Nanobody design against an Acidimicrobiales Aha1-like domain

The target is the Activator of Hsp90 ATPase homologue 1/2-like C-terminal domain-containing protein from Acidimicrobiales.

Target sequence: MSTFPSTPTGRVVTTGAGARLVIERTFKASIEDVWASLTEPDRLARWYGTLVGAARPGETVMVTMTAEEDAVAEPARILACDPPHRFVVEVGVQDPPWHLSVDLVETEGVTTMTFVQTLTDDVDVSDVGPGWEFYADRLTAALSGGVMPDWDADGYLDELSPHYARQRP

Starting nanobody, numbered sequentially along the chain: QVQLQESGGGLVQPGGSLRLSCAASGDIIRFKTMGWYRQSPGKQRELVATIINYPVFDHVYSVKGRFTISRENAKNAWYLQMNSLKPEDTGVYYCHAVNRKGVESWGQGTQVTVSS

In silico complex, binder last:
Amino acid sequence: MSTFPSTPTGRVVTTGAGARLVIERTFKASIEDVWASLTEPDRLARWYGTLVGAARPGETVMVTMTAEEDAVAEPARILACDPPHRFVVEVGVQDPPWHLSVDLVETEGVTTMTFVQTLTDDVDVSDVGPGWEFYADRLTAALSGGVMPDWDADGYLDELSPHYARQRP
Amino acid sequence: QVQLQESGGGLVQPGGSLRLSCAASGDIIRFKTMGWYRQSPGKQRELVATIINYPVFDHVYSVKGRFTISRENAKNAWYLQMNSLKPEDTGVYYCHAVNRKGVESWGQGTQVTVSS
């Protein structure tokens, strides 16, 4: 049985161009199945939220993260989409919007997902890092048909915030 | 027991600006919501602005476009920037938070008066 939270795989990478949050996860699933879970509305609804709109480069979709009570729709502008390997989005109405990318690689029935968020000064990685680990655990549960983690009961913030606080750029 | 304290209220002319601050005695990342309410004379307390703390994204909402809410986790504080103030904005402003167990915390209030 899975124990939540998963051991965090995320790290902050700092370069001359700035800081990025990088989370790498593996799934015992095909790249097509992981891609479908990340991009198809009925699959996203299992773990992330509802998606409305045409998910093509240059278009904006509206995403409501339904794991949260009273969640509102947030815009996600599609910058790149290369199925089943990569997508890049800008999320939110803030300036600058959050820049997120996902890359998938499959080897022998195991798909590795690399998630990257560009970090701006207004983003507290000790807050968002645990949040992305939470959604990554939800994706794992959706792909396996397992039990979903609970943000509060499984103690994501308390358990994982120290890991990310130590890496603040 | 988290305690909240407002500051930054006062008298301002129409068209002016004020920045209210709410200082919390504990970690604000533990709140589900952080916000501002106001009460005008003879009226009920009403929501002005709120931040909903989702696992990844904050949802930031303000009733008026002239008002902006923000937070600083490192200082355990959140703020209300009020621009282009009008006499109708006069009232007592309260910071408010709800933790993830639904327990509410309120500040004591700070007076904002918009008058020539």

All structures here are computed, and each change in binding reflects a model's assessment of the predicted interface, not a measurement.

Round 1 makes p.Tyr54Gly in the binder's CDR2, which according to the structural model increases binding. Tyr54 lies against target Glu68 and Ala71 and hydrogen-bonds to the backbone of Asp70 and Ala71, whereas glycine only grazes the target. Binder Ile52 now reaches target Asp70, and binder His59 hydrogen-bonds to target Glu68, so removing the ring may let CDR2 settle against this acidic loop. The variant becomes the reference, the best design so far, on which subsequent substitutions are made.

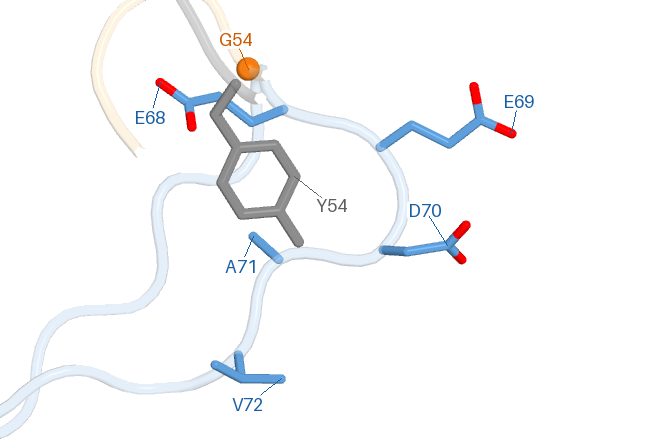
The p.Tyr54Gly site beside target Glu68, Asp70 and Ala71, with the old side chain in gray, the new residue in orange and target residues in blue. These views use one predicted model apiece and draw its polar contacts as dashes; only those that persist from model to model count as bonds in the text.

In round 2, p.Asn53Arg in CDR2 is a predicted gain for binding. Asparagine hardly reaches Asp127 on a target helix, but the longer, positively charged arginine forms a salt bridge with it. Binder Asp58 also no longer sits near that like charge, and binder Lys32 gains a salt bridge to target Asp152. Better charge matching probably accounts for the gain, and Arg53 joins Gly54 in the reference.

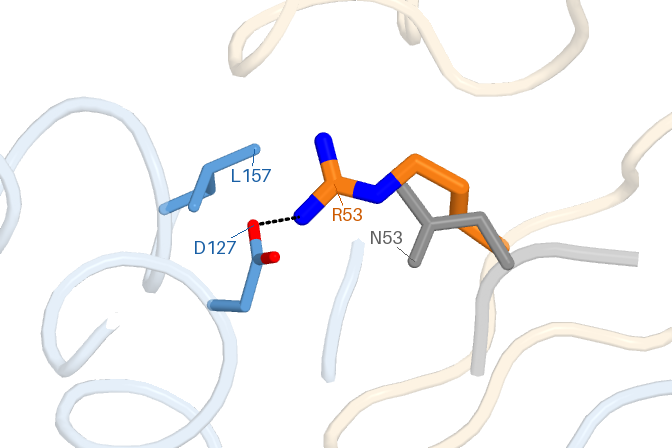
The p.Asn53Arg site with target Asp127 and Leu157.

Round 3 tries p.Gly54Arg, and modelled target engagement falls relative to the reference. Where glycine makes little contact, arginine adds a salt bridge to target Glu68 and a hydrogen bond to the Asp70 backbone. However, binder Lys32 and Ile52 lose their contacts with target Glu69. A long side chain may disturb the fit against this loop by more than its charge repays. Gly54 stays.

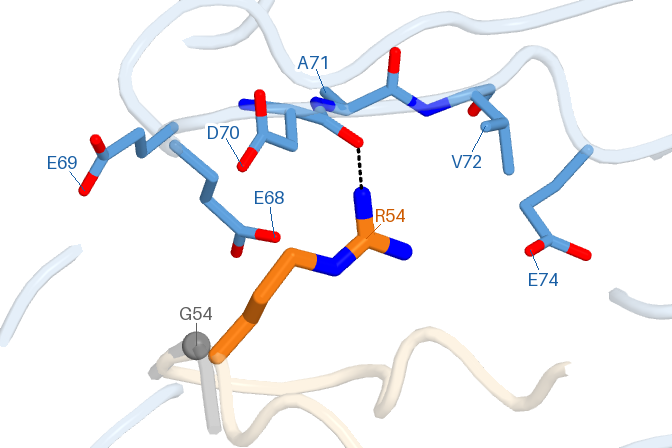
The p.Gly54Arg site along the target loop from Glu68 to Val72.

Round 4 compares p.Val56Gln in CDR2 with the reference, and the better predicted binder of the two is the reference. Valine sits in a largely aromatic pocket formed by target Trp98, Gly131, Trp132 and Tyr135, while its backbone hydrogen-bonds to Glu68. Glutamine keeps these contacts and adds target Met65, but its polar amide is probably a poor match for such hydrophobic surroundings.

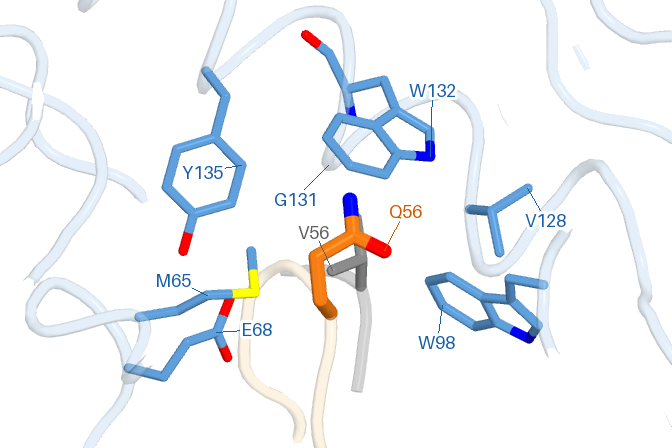
The p.Val56Gln site among target Met65, Trp98, Trp132 and Tyr135.

Round 5 makes p.Val56Ala, which the model expects to decrease binding. Alanine retains the backbone hydrogen bond and touches target Met65 and Glu68, but loses valine's contacts with Trp98, Gly131, Trp132 and Tyr135. A methyl group is nonpolar but apparently too small to fill the pocket.

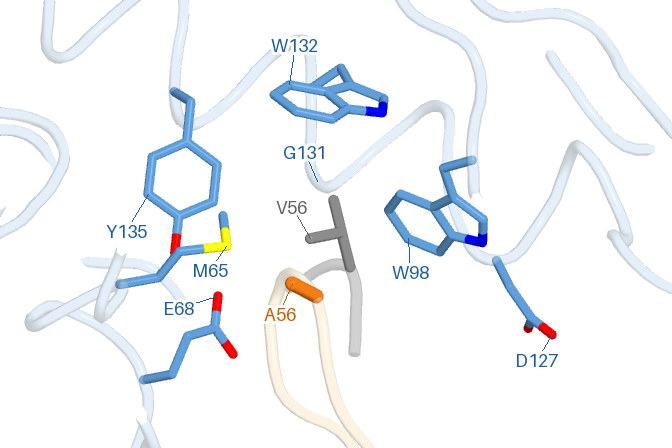
The p.Val56Ala site with target Glu68, Trp98, Trp132 and Tyr135.

In round 6, p.Val56Tyr is a computed loss for binding. Tyrosine reaches target Met65, Glu68, Trp98 and Trp132, but gives up Gly131 and Tyr135 on the helix side of the pocket. The large, flat ring seems unable to sit where the compact valine does, and Val56 is kept.

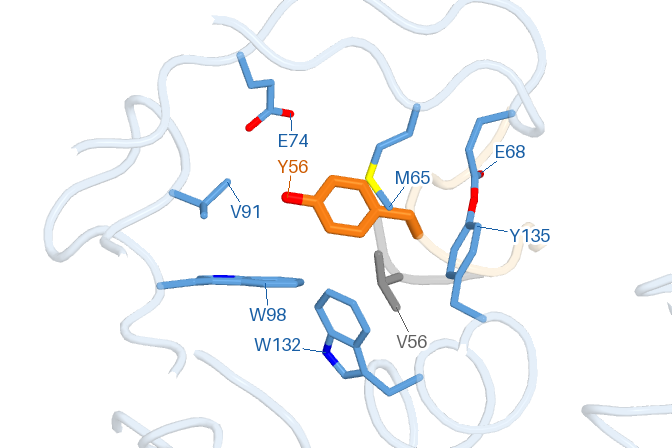
The p.Val56Tyr site with target Met65, Trp98, Trp132 and Tyr135.

Round 7 tries p.Pro55Leu in CDR2, and predicted engagement is comparable to that of the reference. Proline rests against target Glu68, Phe134, Tyr135 and Trp151. Leucine keeps all but Tyr135 and adds a backbone hydrogen bond to Glu68. Either nonpolar side chain appears to suit this aromatic patch, and Pro55 remains.

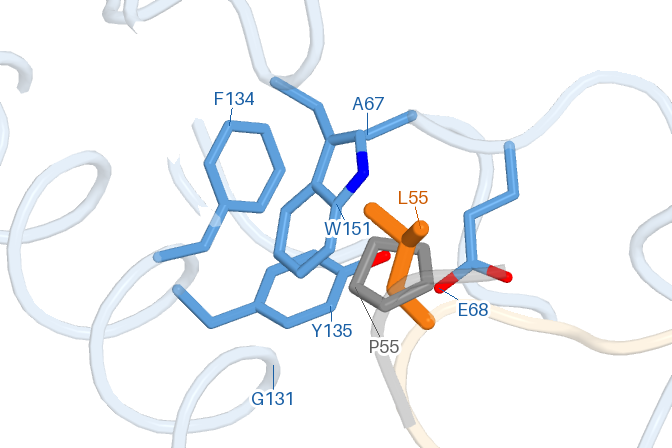
The p.Pro55Leu site with target Glu68, Phe134, Tyr135 and Trp151.

Round 8 sets p.Gly54Tyr against the reference, and the model prefers the reference. The original tyrosine, now next to Arg53, contacts target Glu68 and Glu69 more fully than glycine and hydrogen-bonds to the Glu69 backbone. Meanwhile, binder Lys32 loses its salt bridges to target Glu69 and Asp152. As in rounds 1 and 3, extra direct contacts do not seem to compensate for bulk here.

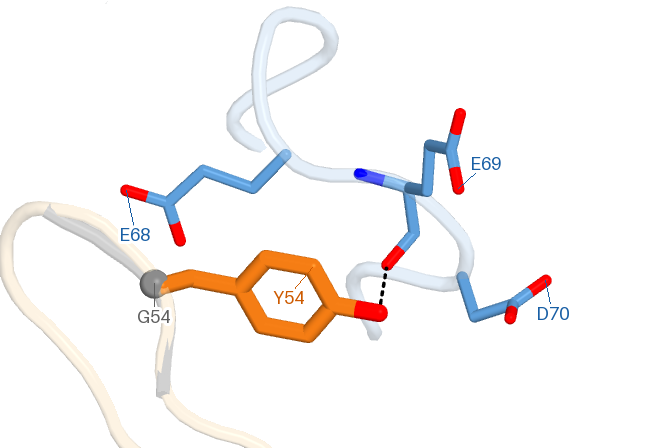
The p.Gly54Tyr site beside target Glu68, Glu69 and Asp70.

Round 9 makes p.Ile29Tyr in CDR1, which according to the model leaves binding essentially unaffected. Isoleucine only brushes target Ser126, Asp127 and Leu157, while tyrosine lies against Ser126, Ser161 and Arg168. Covering more of this polar surface brings no evident benefit, so Ile29 stays.

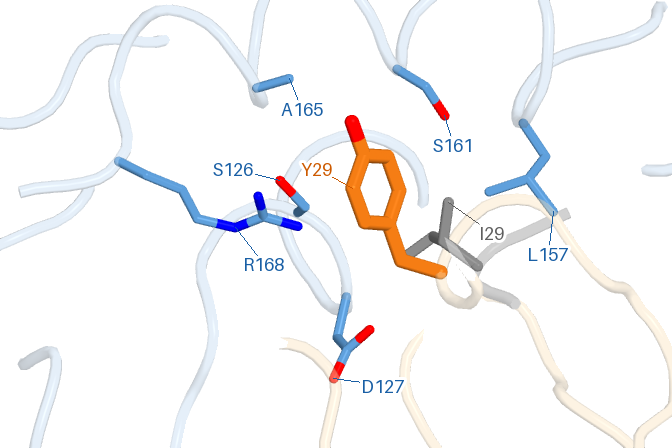
The p.Ile29Tyr site with target Ser126, Ser161 and Arg168.

In round 10, p.Arg100Trp in CDR3 makes little difference to predicted binding. Arginine contacts target Trp151 and Leu157 and forms a salt bridge with Asp152, whereas tryptophan keeps only the Trp151 contact. That suggests the salt bridge contributes little overall, although new contacts from binder Ile52 and Phe57 could offset its loss. Arg100 is retained.

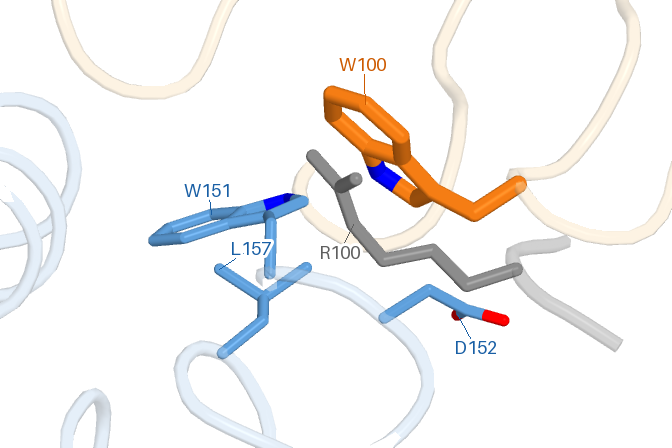
The p.Arg100Trp site with target Trp151, Asp152 and Leu157.

Round 11 tries p.Gly54Val, and computed engagement is about level with the reference. Valine makes firmer contact with target Glu68 than glycine does. Binder Lys32 again loses its salt bridges, so their loss alone cannot explain the results with arginine and tyrosine. The position seems to tolerate a small side chain but not a large one. Gly54 is kept.

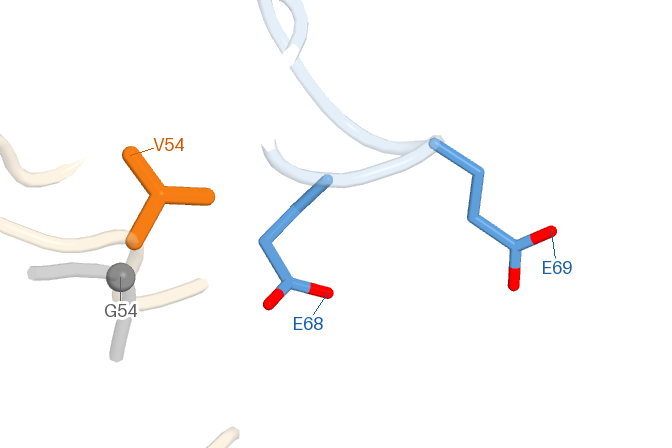
The p.Gly54Val site beside target Glu68 and Glu69.

Round 12 compares p.Phe57Leu in CDR2 with the reference, and neither is clearly the better predicted binder. Phenylalanine lies against target Met65, Glu68 and Trp98, and its backbone hydrogen-bonds to Glu68. Leucine loses only Met65 among these, which suggests that an aromatic ring is not required. The reference is unchanged.

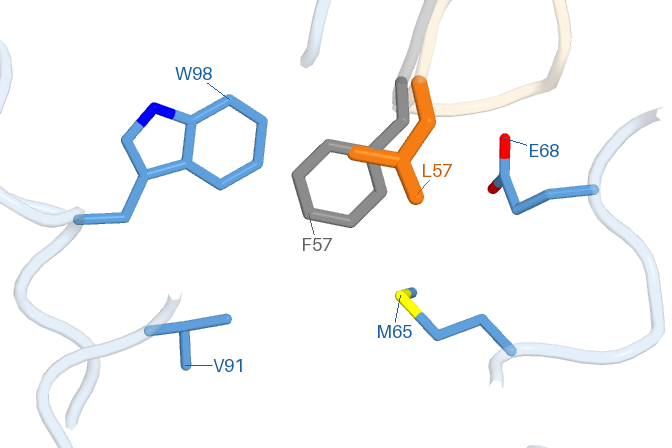
The p.Phe57Leu site with target Met65, Glu68 and Trp98.

Round 13 makes p.Val56Gly, which the model expects to decrease binding sharply. Of valine's interactions, only the backbone hydrogen bond to target Glu68 survives, and binder Arg30 loses its salt bridge to target Asp158. An empty aromatic pocket, perhaps together with a more flexible loop, would explain why the drop exceeds that with alanine. Val56 stays.

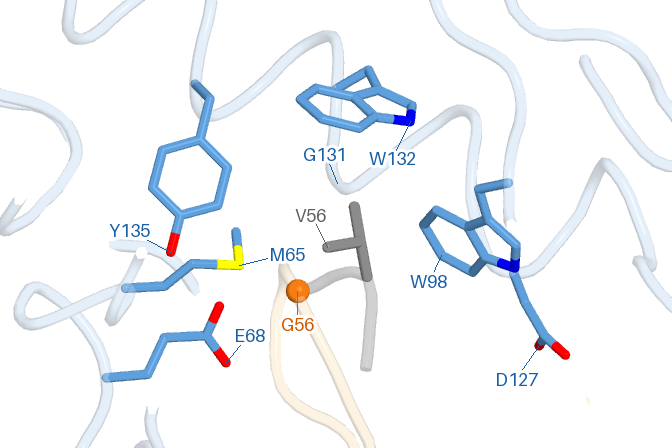
The p.Val56Gly site with target Glu68, Trp98, Trp132 and Tyr135.

In round 14, p.Phe57Ile is roughly neutral for modelled binding. Isoleucine loses target Met65 and Trp98 but keeps the contact and backbone hydrogen bond with Glu68, while binder His59 gains a hydrogen bond to target Asp70. All the residues tried at position 57 share that backbone bond, which may matter more than the shape of the hydrophobic side chain. Phe57 remains.

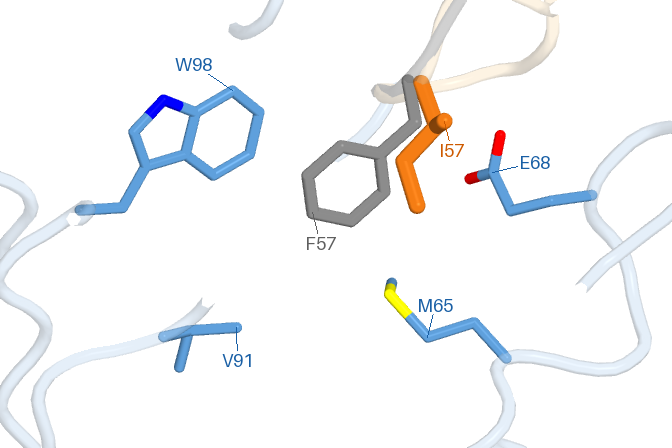
The p.Phe57Ile site with target Met65, Glu68, Val91 and Trp98.

Round 15 tries p.Arg100Gln, and predicted engagement improves greatly relative to the reference. Glutamine replaces the salt bridge to target Asp152 with a hydrogen bond, adds hydrogen bonds to the backbone of Trp151, Tyr156 and Leu157, and nestles against Asp152, Gly155 and Leu157. Its amide can both donate and accept hydrogen bonds, which probably suits this stretch of backbone better than arginine or tryptophan does. Gln100 is carried forward.

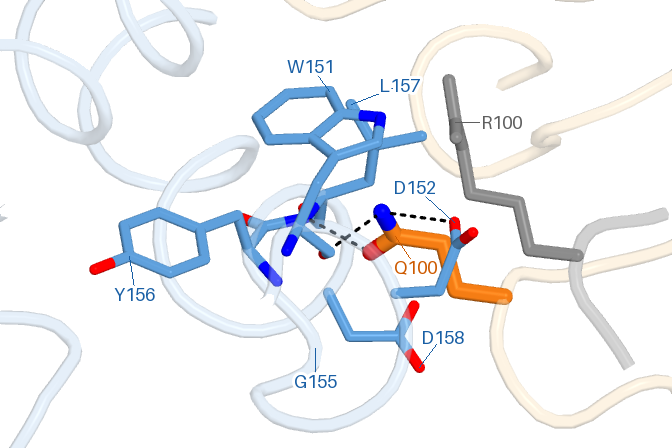
The p.Arg100Gln site with target Trp151, Asp152, Gly155, Tyr156 and Leu157.

The best design overall is p.Asn53Arg + p.Tyr54Gly + p.Arg100Gln. It is predicted to bind far better than the starting nanobody, and its interface is modelled with confidence.

Final sequence: QVQLQESGGGLVQPGGSLRLSCAASGDIIRFKTMGWYRQSPGKQRELVATIIRGPVFDHVYSVKGRFTISRENAKNAWYLQMNSLKPEDTGVYYCHAVNQKGVESWGQGTQVTVSS

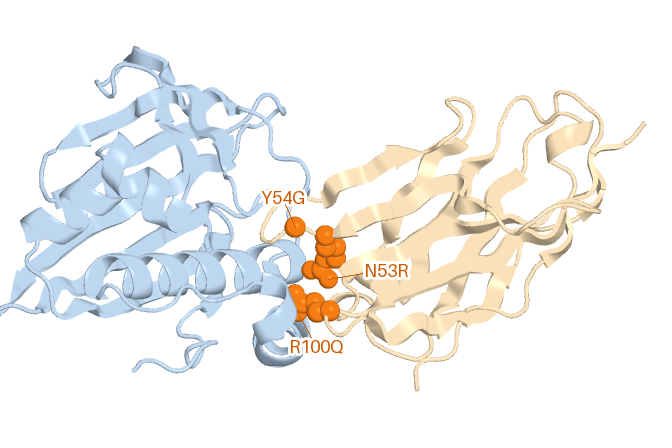
The whole final complex, with the target in pale blue, the binder in pale orange and the side chains that differ from the start as orange spheres.

Against this target, the predictions favor a compact hydrophobic residue at binder position 56, where valine fills the pocket of target Trp98, Gly131, Trp132 and Tyr135. They also favor glutamine at binder position 100, bonding to target Asp152 and the nearby backbone, and arginine at binder position 53, facing target Asp127. Binder Arg30, Lys32 and Arg71 form further salt bridges with this acidic surface, although their importance is untested.

Binder position 54 does best with glycine or valine. Positions 55 and 57 accept the other nonpolar side chains tried, and tyrosine at position 29 offers no advantage. The changes to avoid, according to the model, are large side chains at position 54 and polar, bulky or undersized ones at position 56, glycine above all.